Q: What surface of the target, a DUF167 family protein from Gammaproteobacteria, does this 92-residue minibinder cover?

A: It covers a turn between two strands near the start of the chain, plus a loop and short helix at the far end. All structures and binding outcomes here are computed, not measured.

Q: The target sequence is: MVHGLATVLTIKDGCLYLSLYVQPKASRDKWLGRHGDELKLAITAPPIDGKANDHVIRLIAKQCKVAKSKVTLIRGQQSRHKHIKVESPTIIPNELSQYLT

The starting binder is: SERERRQRRLLRQMQQAMERYVRQFQERMAEIAAAGGGELSEEERRRKIRAARRLARVVLRQIRQQFAQQLSGEAVEAAREIYERFLALVNQ

Predicted complex (target, then binder):
């Protein structure tokens, strides 16, 4: 079990797990900090079908320097509340570093 | 209040964060070793251990990088030495 306060980010067996609240139609992609037990992530994509999901996957893959195939949307395909798995991240984004401690 | 006291506090915080994570990593490695007789093939176990170790290195590097932004002078070298000690534990 990870420390009790950092449920938004979990590490297990070489994978990084993120609990996100995604805000579409933003002016830019940006991590907006912790909100409850989720990390808020603003994205420029519209809230349309798979576009928001693909955008989140691409953004996280880019920030963690892994192929898109290493990023899986575990839950929330049709919800702003998304649970993401990142296999073997090469980098953890600076915006998420505070949740490692 | 002095800059030196702040630098020492930051180093302690970094060390504590690394220690906590490495302890969790070692505990997980022990769990994988204990479970090896039944549920996982030897290849799967080795793969899990390698993946966990690689991510542990990434985590330690990120923790160091986070604190390095606020460190200066002698504290930068002290942070590197702390990081290398924990990295060695992960790599054993």
């Amino acid at each position: 079990m990870v420390h009790g306060l950092a449920t938004v980010l979990t590490i297990k067996d070489g994978c990084l797990y993120l609990s996100l609240y995604v805000q579409p139609k933003a002016s830019r992609d940006k991590w907006l900090g912790r909100h409850g037990d989720e990390l808020k992530l603003a994205i420029t994509a519209p809230p349309i079908d798979g576009k928001a999901n693909d955008h989140v996957i691409r953004l996280i893959a880019k920030q963690c320097k892994v192929a898109k195939s290493k990023v899986t949307l575990i839950r929330g395909q049709q919800s702003r509340h998304k649970h993401i798995k990142v296999e073997s991240p090469t980098i953890i984004p600076n915006e998420l570093s505070q949740y490692l401690t | 209040s002095e800059r030196e006291r702040r630098q020492r506090r930051l180093l302690r915080q970094m060390q504590q964060a690394m220690e906590r994570y490495v302890r969790q990593f070692q505990e997980r490695m022990a769990e994988i070793a204990a479970a090896g007789g039944g549920e996982l093939s030897e290849e799967e176990r080795r793969r899990k251990i390698r993946a966990a170790r690689r991510l542990a290195r990434v985590v330690l590097r990120q923790i160091r990088q986070q604190f390095a932004q606020q460190l200066s002078g002698e504290a930068v070298e002290a942070a590197r030495e702390i990081y290398e000690r924990f990295l060695a534990l992960v790599n054993q």

With that design as the current lead, what happens on changing Tyr21 to Ile and Val58 to Leu?

A: Tyr21, on the binder's first helix, grazes target Ile11. Val58, on its second, rests against target Thr90, Ile91 and Ile92. Predicted affinity falls sharply, and no reliable binding pose emerges. Leucine may crowd a site that fits valine, though either replacement could be responsible.

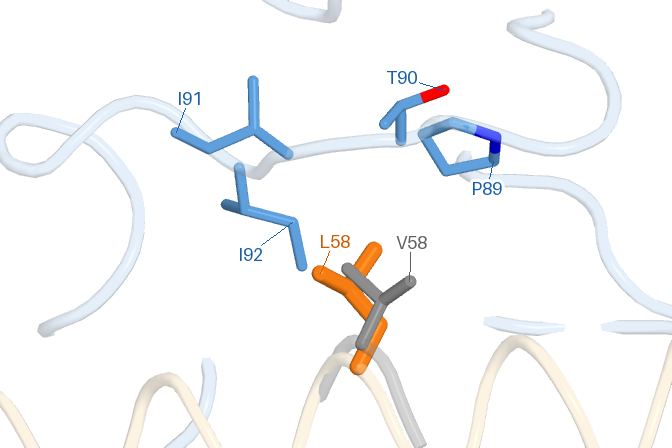
Val58 to Leu beside target Thr90, Ile91 and Ile92, with the old side chain gray, the new one orange and target residues blue. Only one of the repeated predictions is pictured each time, with dashes for its possible hydrogen bonds; the text follows the consensus of the predictions, so the two can differ.

Q: What about Lys48 to Asp with Ala52 to Arg?

A: Both second-helix residues touch target Asp13, the lysine through a salt bridge. The pair brings a steep fall in predicted affinity and leaves the binder's placement uncertain. Aspartate could repel Asp13, and arginine may be too long for alanine's space.

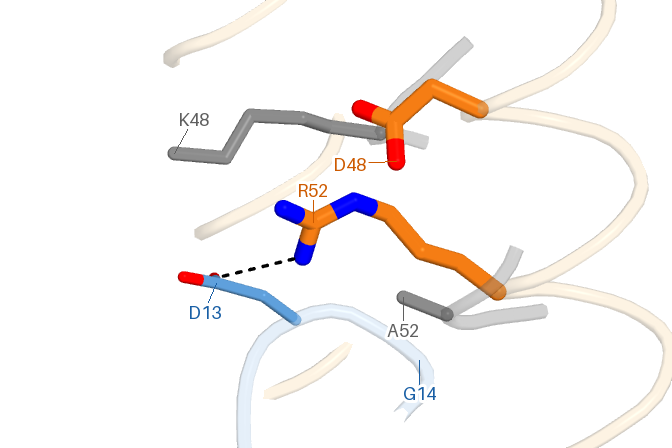
Lys48 to Asp and Ala52 to Arg near target Asp13 and Gly14.

Q: And Arg28 to Lys with Arg61 to Asn?

A: Arg28, on the first helix, forms a salt bridge with target Asp13, close to the target's like-charged Lys12. Arg61, on the second, hydrogen-bonds to the backbone of target Thr90. Predicted affinity falls a long way, with no dependable pose. Lysine keeps the charge but offers fewer hydrogen-bond donors, and asparagine may not reach the backbone.

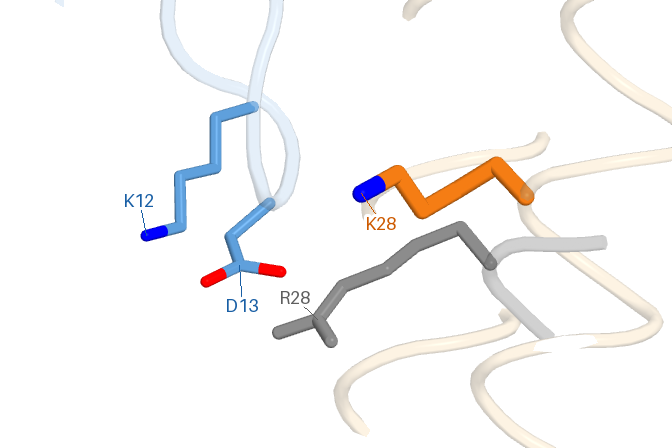
Arg28 to Lys beside target Lys12 and Asp13.

Q: How does Tyr21 to Val with Ile63 to Glu fare?

A: Tyr21 brushes target Ile11, while Ile63, on the second helix, lies against target Thr101. There is a large fall in predicted affinity, and the complex is poorly defined. Valine may leave a gap, and glutamate puts a charge where a nonpolar side chain sat.

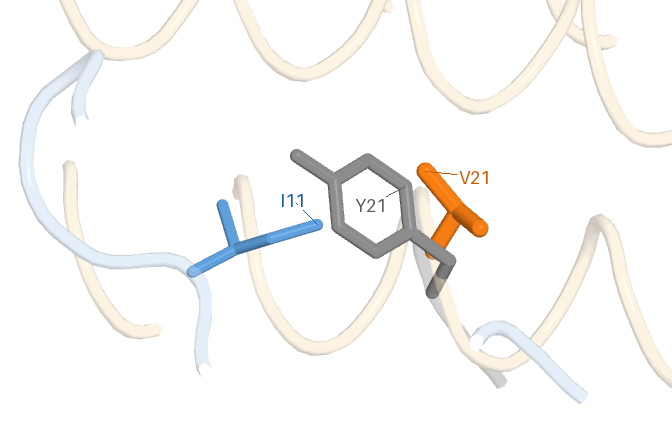
Tyr21 to Val near target Ile11, with the designs superimposed.

Q: What comes of Lys48 to Ile and Val59 to Asp?

A: Lys48 pairs with target Asp13, and Val59, on the same helix, contacts target Leu100. Predicted affinity falls heavily, without a credible pose. Burying aspartate against leucine is a plausible cause, since a charge gives up its water for little return.

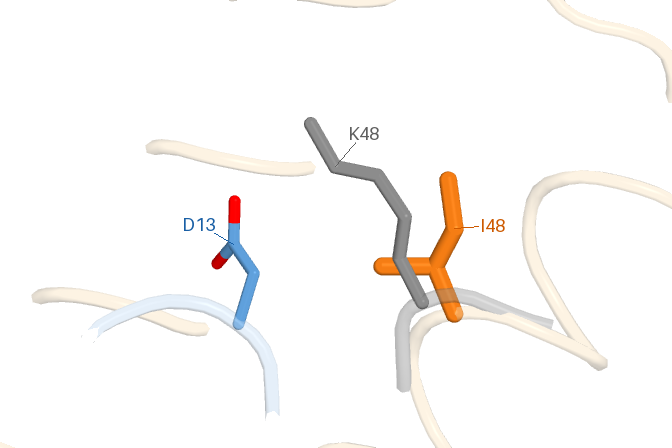
Lys48 to Ile near target Asp13, with the designs superimposed.

Q: Suppose the candidate has Ala52 to Phe and Val58 to Ile?

A: Ala52 meets target Asp13, and Val58 meets the target loop from Thr90 to Ile92. Here predicted affinity falls far below that of the current lead, and no arrangement is convincing. Both replacements add bulk, which may hold the helix away from the target.

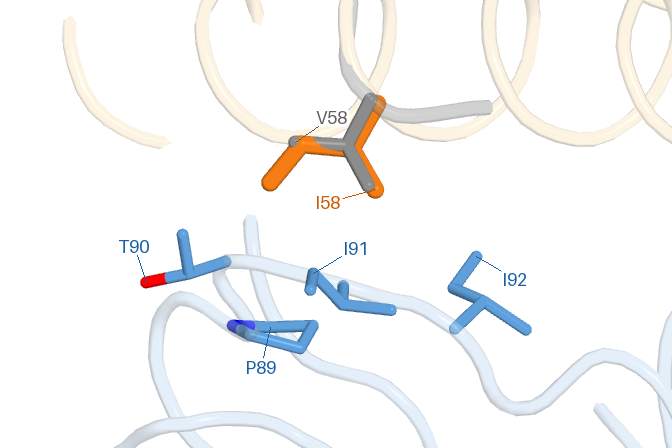
Val58 to Ile against target Pro89 to Ile92, with the designs superimposed.

Q: What about Lys48 to Tyr with Arg61 to Asn?

A: The original residues bond with target Asp13 and the target's Thr90 backbone, respectively. Predicted affinity falls steeply. The binder sits differently, with Tyr48 against target Ile91 and Asn61 lacking a stable partner. Removing two polar links together may let it slip.

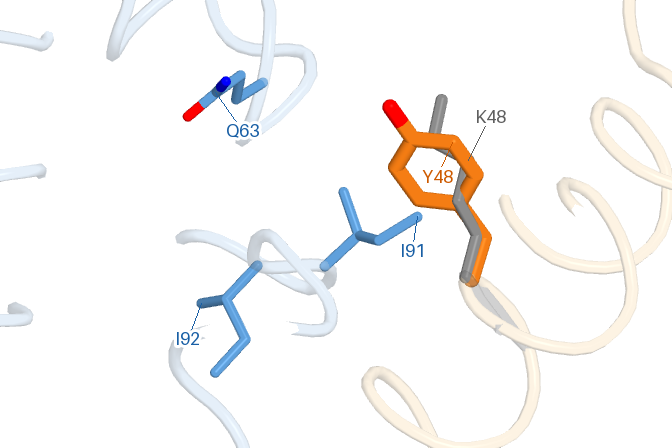
Lys48 to Tyr with target Gln63, Ile91 and Ile92, the designs superimposed.

Q: And Ala51 to Arg with Ala52 to Pro?

A: Ala51 only skims target Asp13 and Gly14, while Ala52 rests on Asp13. Predicted affinity falls clearly, though less severely. Pro52 touches both of those target residues, but Arg51 lands near the target's positive Lys70, and binder Lys48 loses its hold on Asp13. Charge repulsion and proline's tendency to distort helices may both contribute.

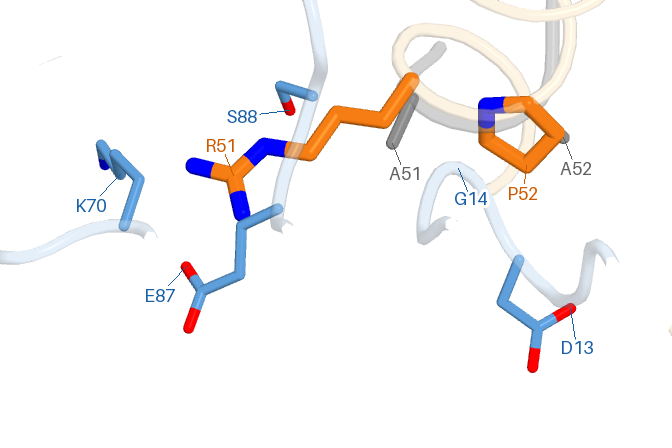
Ala51 to Arg and Ala52 to Pro near target Asp13, Gly14 and Lys70.

Q: What do Ile32 to Val and Arg61 to Glu do?

A: Ile32, on the first helix, has slight contact with target Asp13, and Arg61 bonds to the backbone of target Thr90. The fall in predicted affinity is large. In an altered pose, Val32 grazes target Ile91 and Glu61 makes no lasting contact. Glutamate cannot donate arginine's hydrogen bond, which may explain the shift.

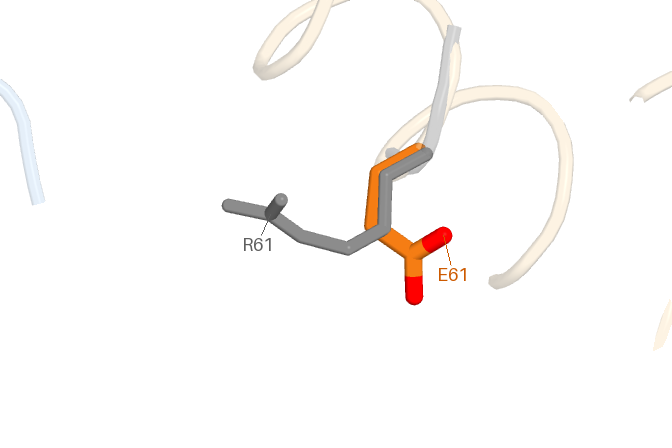
Close-up of Arg61 to Glu, with the designs superimposed.

Q: How about Tyr21 to Phe with Val58 to Tyr?

A: Tyr21 lightly touches target Ile11, and Val58 sits on target Thr90 to Ile92. Predicted affinity falls sharply, leaving no trustworthy pose. Position 21 loses just a hydroxyl, so the large ring at 58 seems the likelier cause, though neither is isolated.

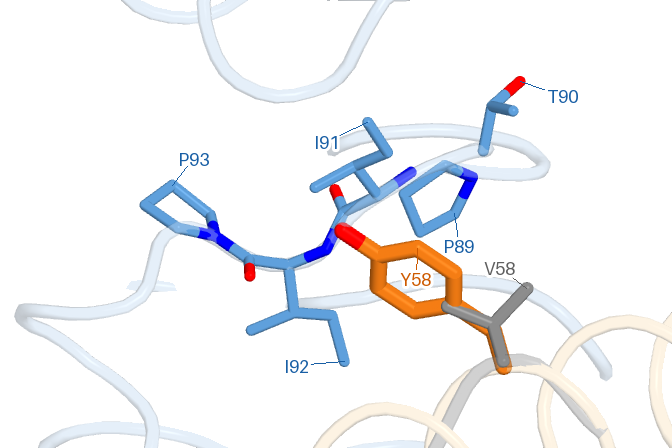
Val58 to Tyr beside target Pro89 to Pro93, with the designs superimposed.

Q: What if the replacements are Ala17 to Leu and Tyr21 to Leu?

A: On the first helix, Ala17 contacts target Thr101 and Tyr21 skims target Ile11. Together they cause a deep fall in predicted affinity, with the pose unresolved. Leucine at 17 may crowd the end of the target chain.

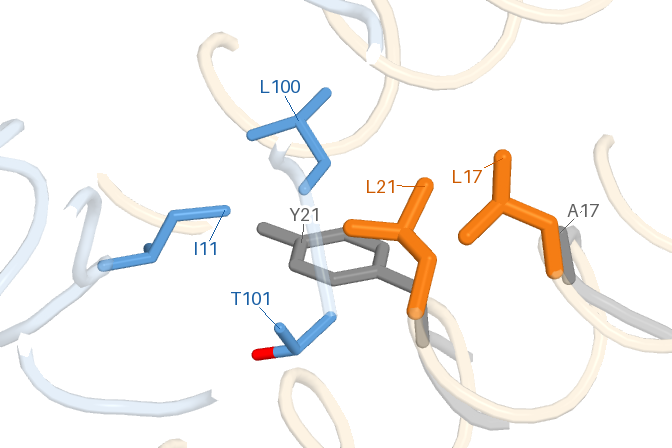
Ala17 to Leu and Tyr21 to Leu near target Ile11, Leu100 and Thr101.

Q: And Ala52 to His with Leu55 to Ile?

A: Ala52 touches target Asp13. Leu55, a helical turn along, nestles among target Ile11, Gly14, Cys15 and Pro89. Predicted affinity falls greatly, and the binder finds no settled position. Histidine may be too bulky, and isoleucine, which branches next to the backbone, may fit that hollow poorly.

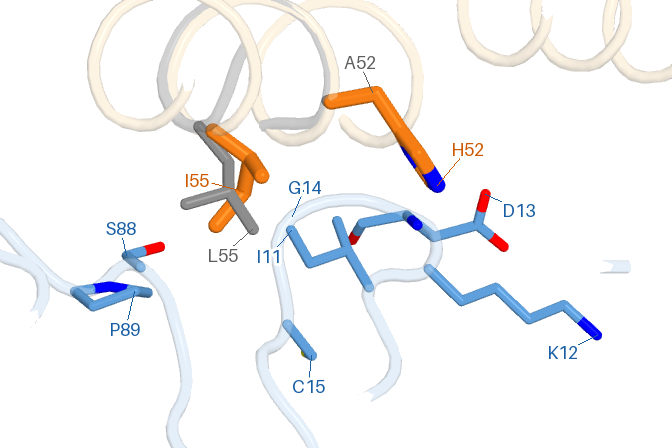
Ala52 to His and Leu55 to Ile near target Ile11 to Cys15 and Pro89, with the designs superimposed.

Q: What follows from Ala52 to Val and Gln66 to Tyr?

A: Ala52 rests on target Asp13, and Gln66, farther along the second helix, on target Ser97. Predicted affinity rises strongly, making this candidate the current lead. Val52 keeps the Asp13 contact, while Tyr66 spreads over target Ser97, Gln98 and Thr101. Binder Phe67 now meets Thr101 too, and binder Arg28 is no longer close to target Lys12. The ring's broader coverage is a likely reason, although compact valine may share the credit.

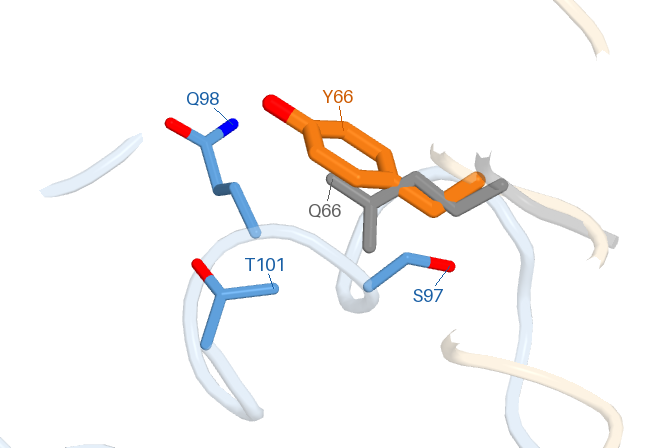
Gln66 to Tyr beside target Ser97, Gln98 and Thr101.

Q: On that background, what about Ala17 to Arg and Gln69 to Tyr?

A: Ala17 lies against target Thr101, while Gln69, on the second helix, has no consistent target contact. Predicted affinity falls well below the current lead's. Arg17 hydrogen-bonds to the backbone of target Ser97 and Leu100, but binder Tyr66 and Phe67 both lose Thr101, and Tyr69 finds no regular partner. Arginine probably disturbs packing worth more than its new bonds.

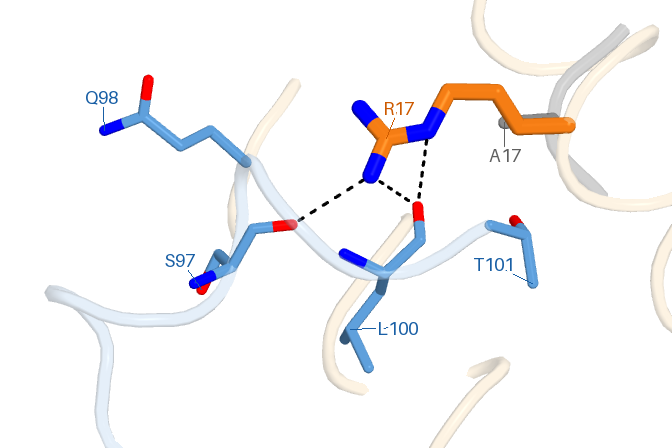
Ala17 to Arg near target Ser97, Gln98, Leu100 and Thr101.

Q: How do Lys48 to Arg and Arg54 to Phe compare?

A: Lys48 has its salt bridge to target Asp13, and Arg54, on the same helix, just reaches target Ser88. Predicted affinity holds about level, so the current lead stays. Arg48 makes no persistent contact, while Phe54 lies on target Ser88 and Thr90. A gain may offset a loss, or neither may matter much. Either way, the salt bridge from position 48 looks dispensable here.

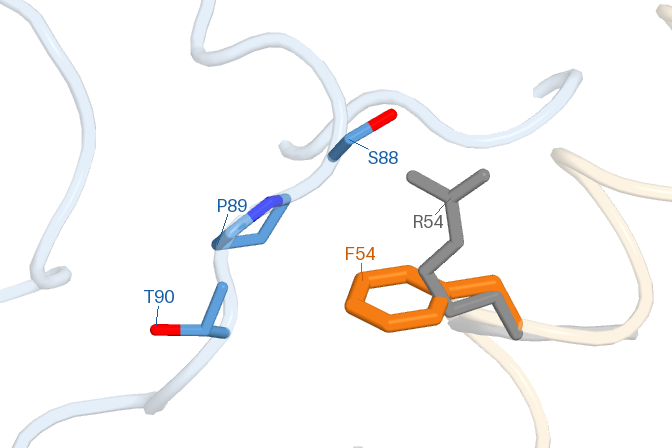
Arg54 to Phe beside target Ser88, Pro89 and Thr90.

Q: And Tyr21 to His with Leu55 to Met?

A: In the current lead, Tyr21 rests against target Val2 and Ile11, and Leu55 against target Ile11, Gly14, Cys15 and Pro89. Predicted affinity rises clearly, and both replacements are kept. His21 hydrogen-bonds to the backbone of target Leu100, Met55 retains all four of leucine's partners, and binder Arg54 gains a bond to the backbone of target Pro89. Histidine can donate a hydrogen bond, unlike the nonpolar residues tried there, and flexible methionine may settle better into the hollow. Their separate shares are unknown.

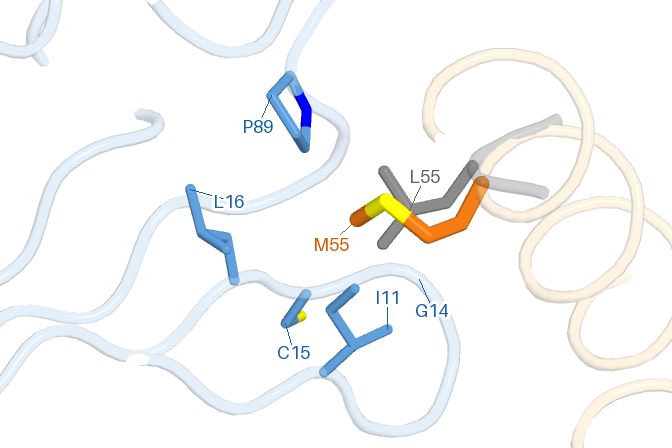
Leu55 to Met among target Ile11, Gly14, Cys15, Leu16 and Pro89.

Q: Which design comes out best overall?

A: That last candidate, carrying Tyr21 to His, Ala52 to Val, Leu55 to Met and Gln66 to Tyr. Its predicted affinity is far above the starting design's, and its interface is modelled with confidence.

Its sequence is: SERERRQRRLLRQMQQAMERHVRQFQERMAEIAAAGGGELSEEERRRKIRAVRRMARVVLRQIRQYFAQQLSGEAVEAAREIYERFLALVNQ

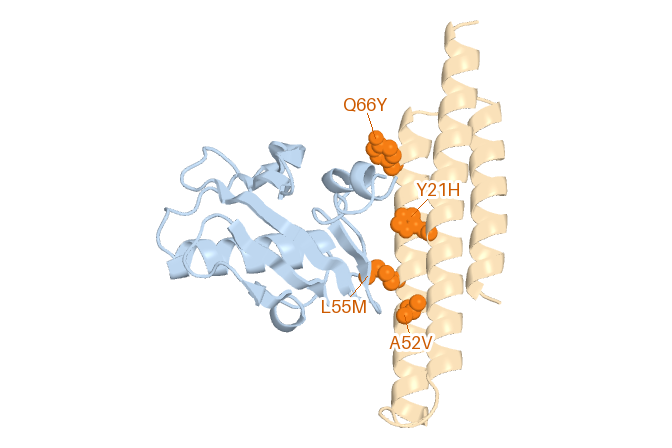
The final complex, with the target pale blue, the binder pale orange and the side chains that differ from the start as orange spheres.

Q: What does this target want from a binder?

A: The predictions favor a helix with close-fitting nonpolar side chains: compact valine at 52 against target Asp13, methionine at 55 between target Ile11 and Pro89, and valine at 58 on target Thr90 to Ile92. The target's terminal helix and Thr101 suit aromatic cover from binder Tyr66 and Phe67, with Ile63 on target Leu100 and a small residue at binder position 17.

Polar links surround this packing. Binder Arg28 pairs with target Asp13, and binder Gln62, never varied, hydrogen-bonds to target Asn94 and Ser97. Binder Arg20, His21, Arg54 and Arg61 bond to the target's backbone.

Because every candidate pairs two replacements, the warnings are inferences. The predictions argue against added bulk at binder positions 17 and 58, large side chains or proline at 52, acidic residues at 59 and 63, and giving up Arg61.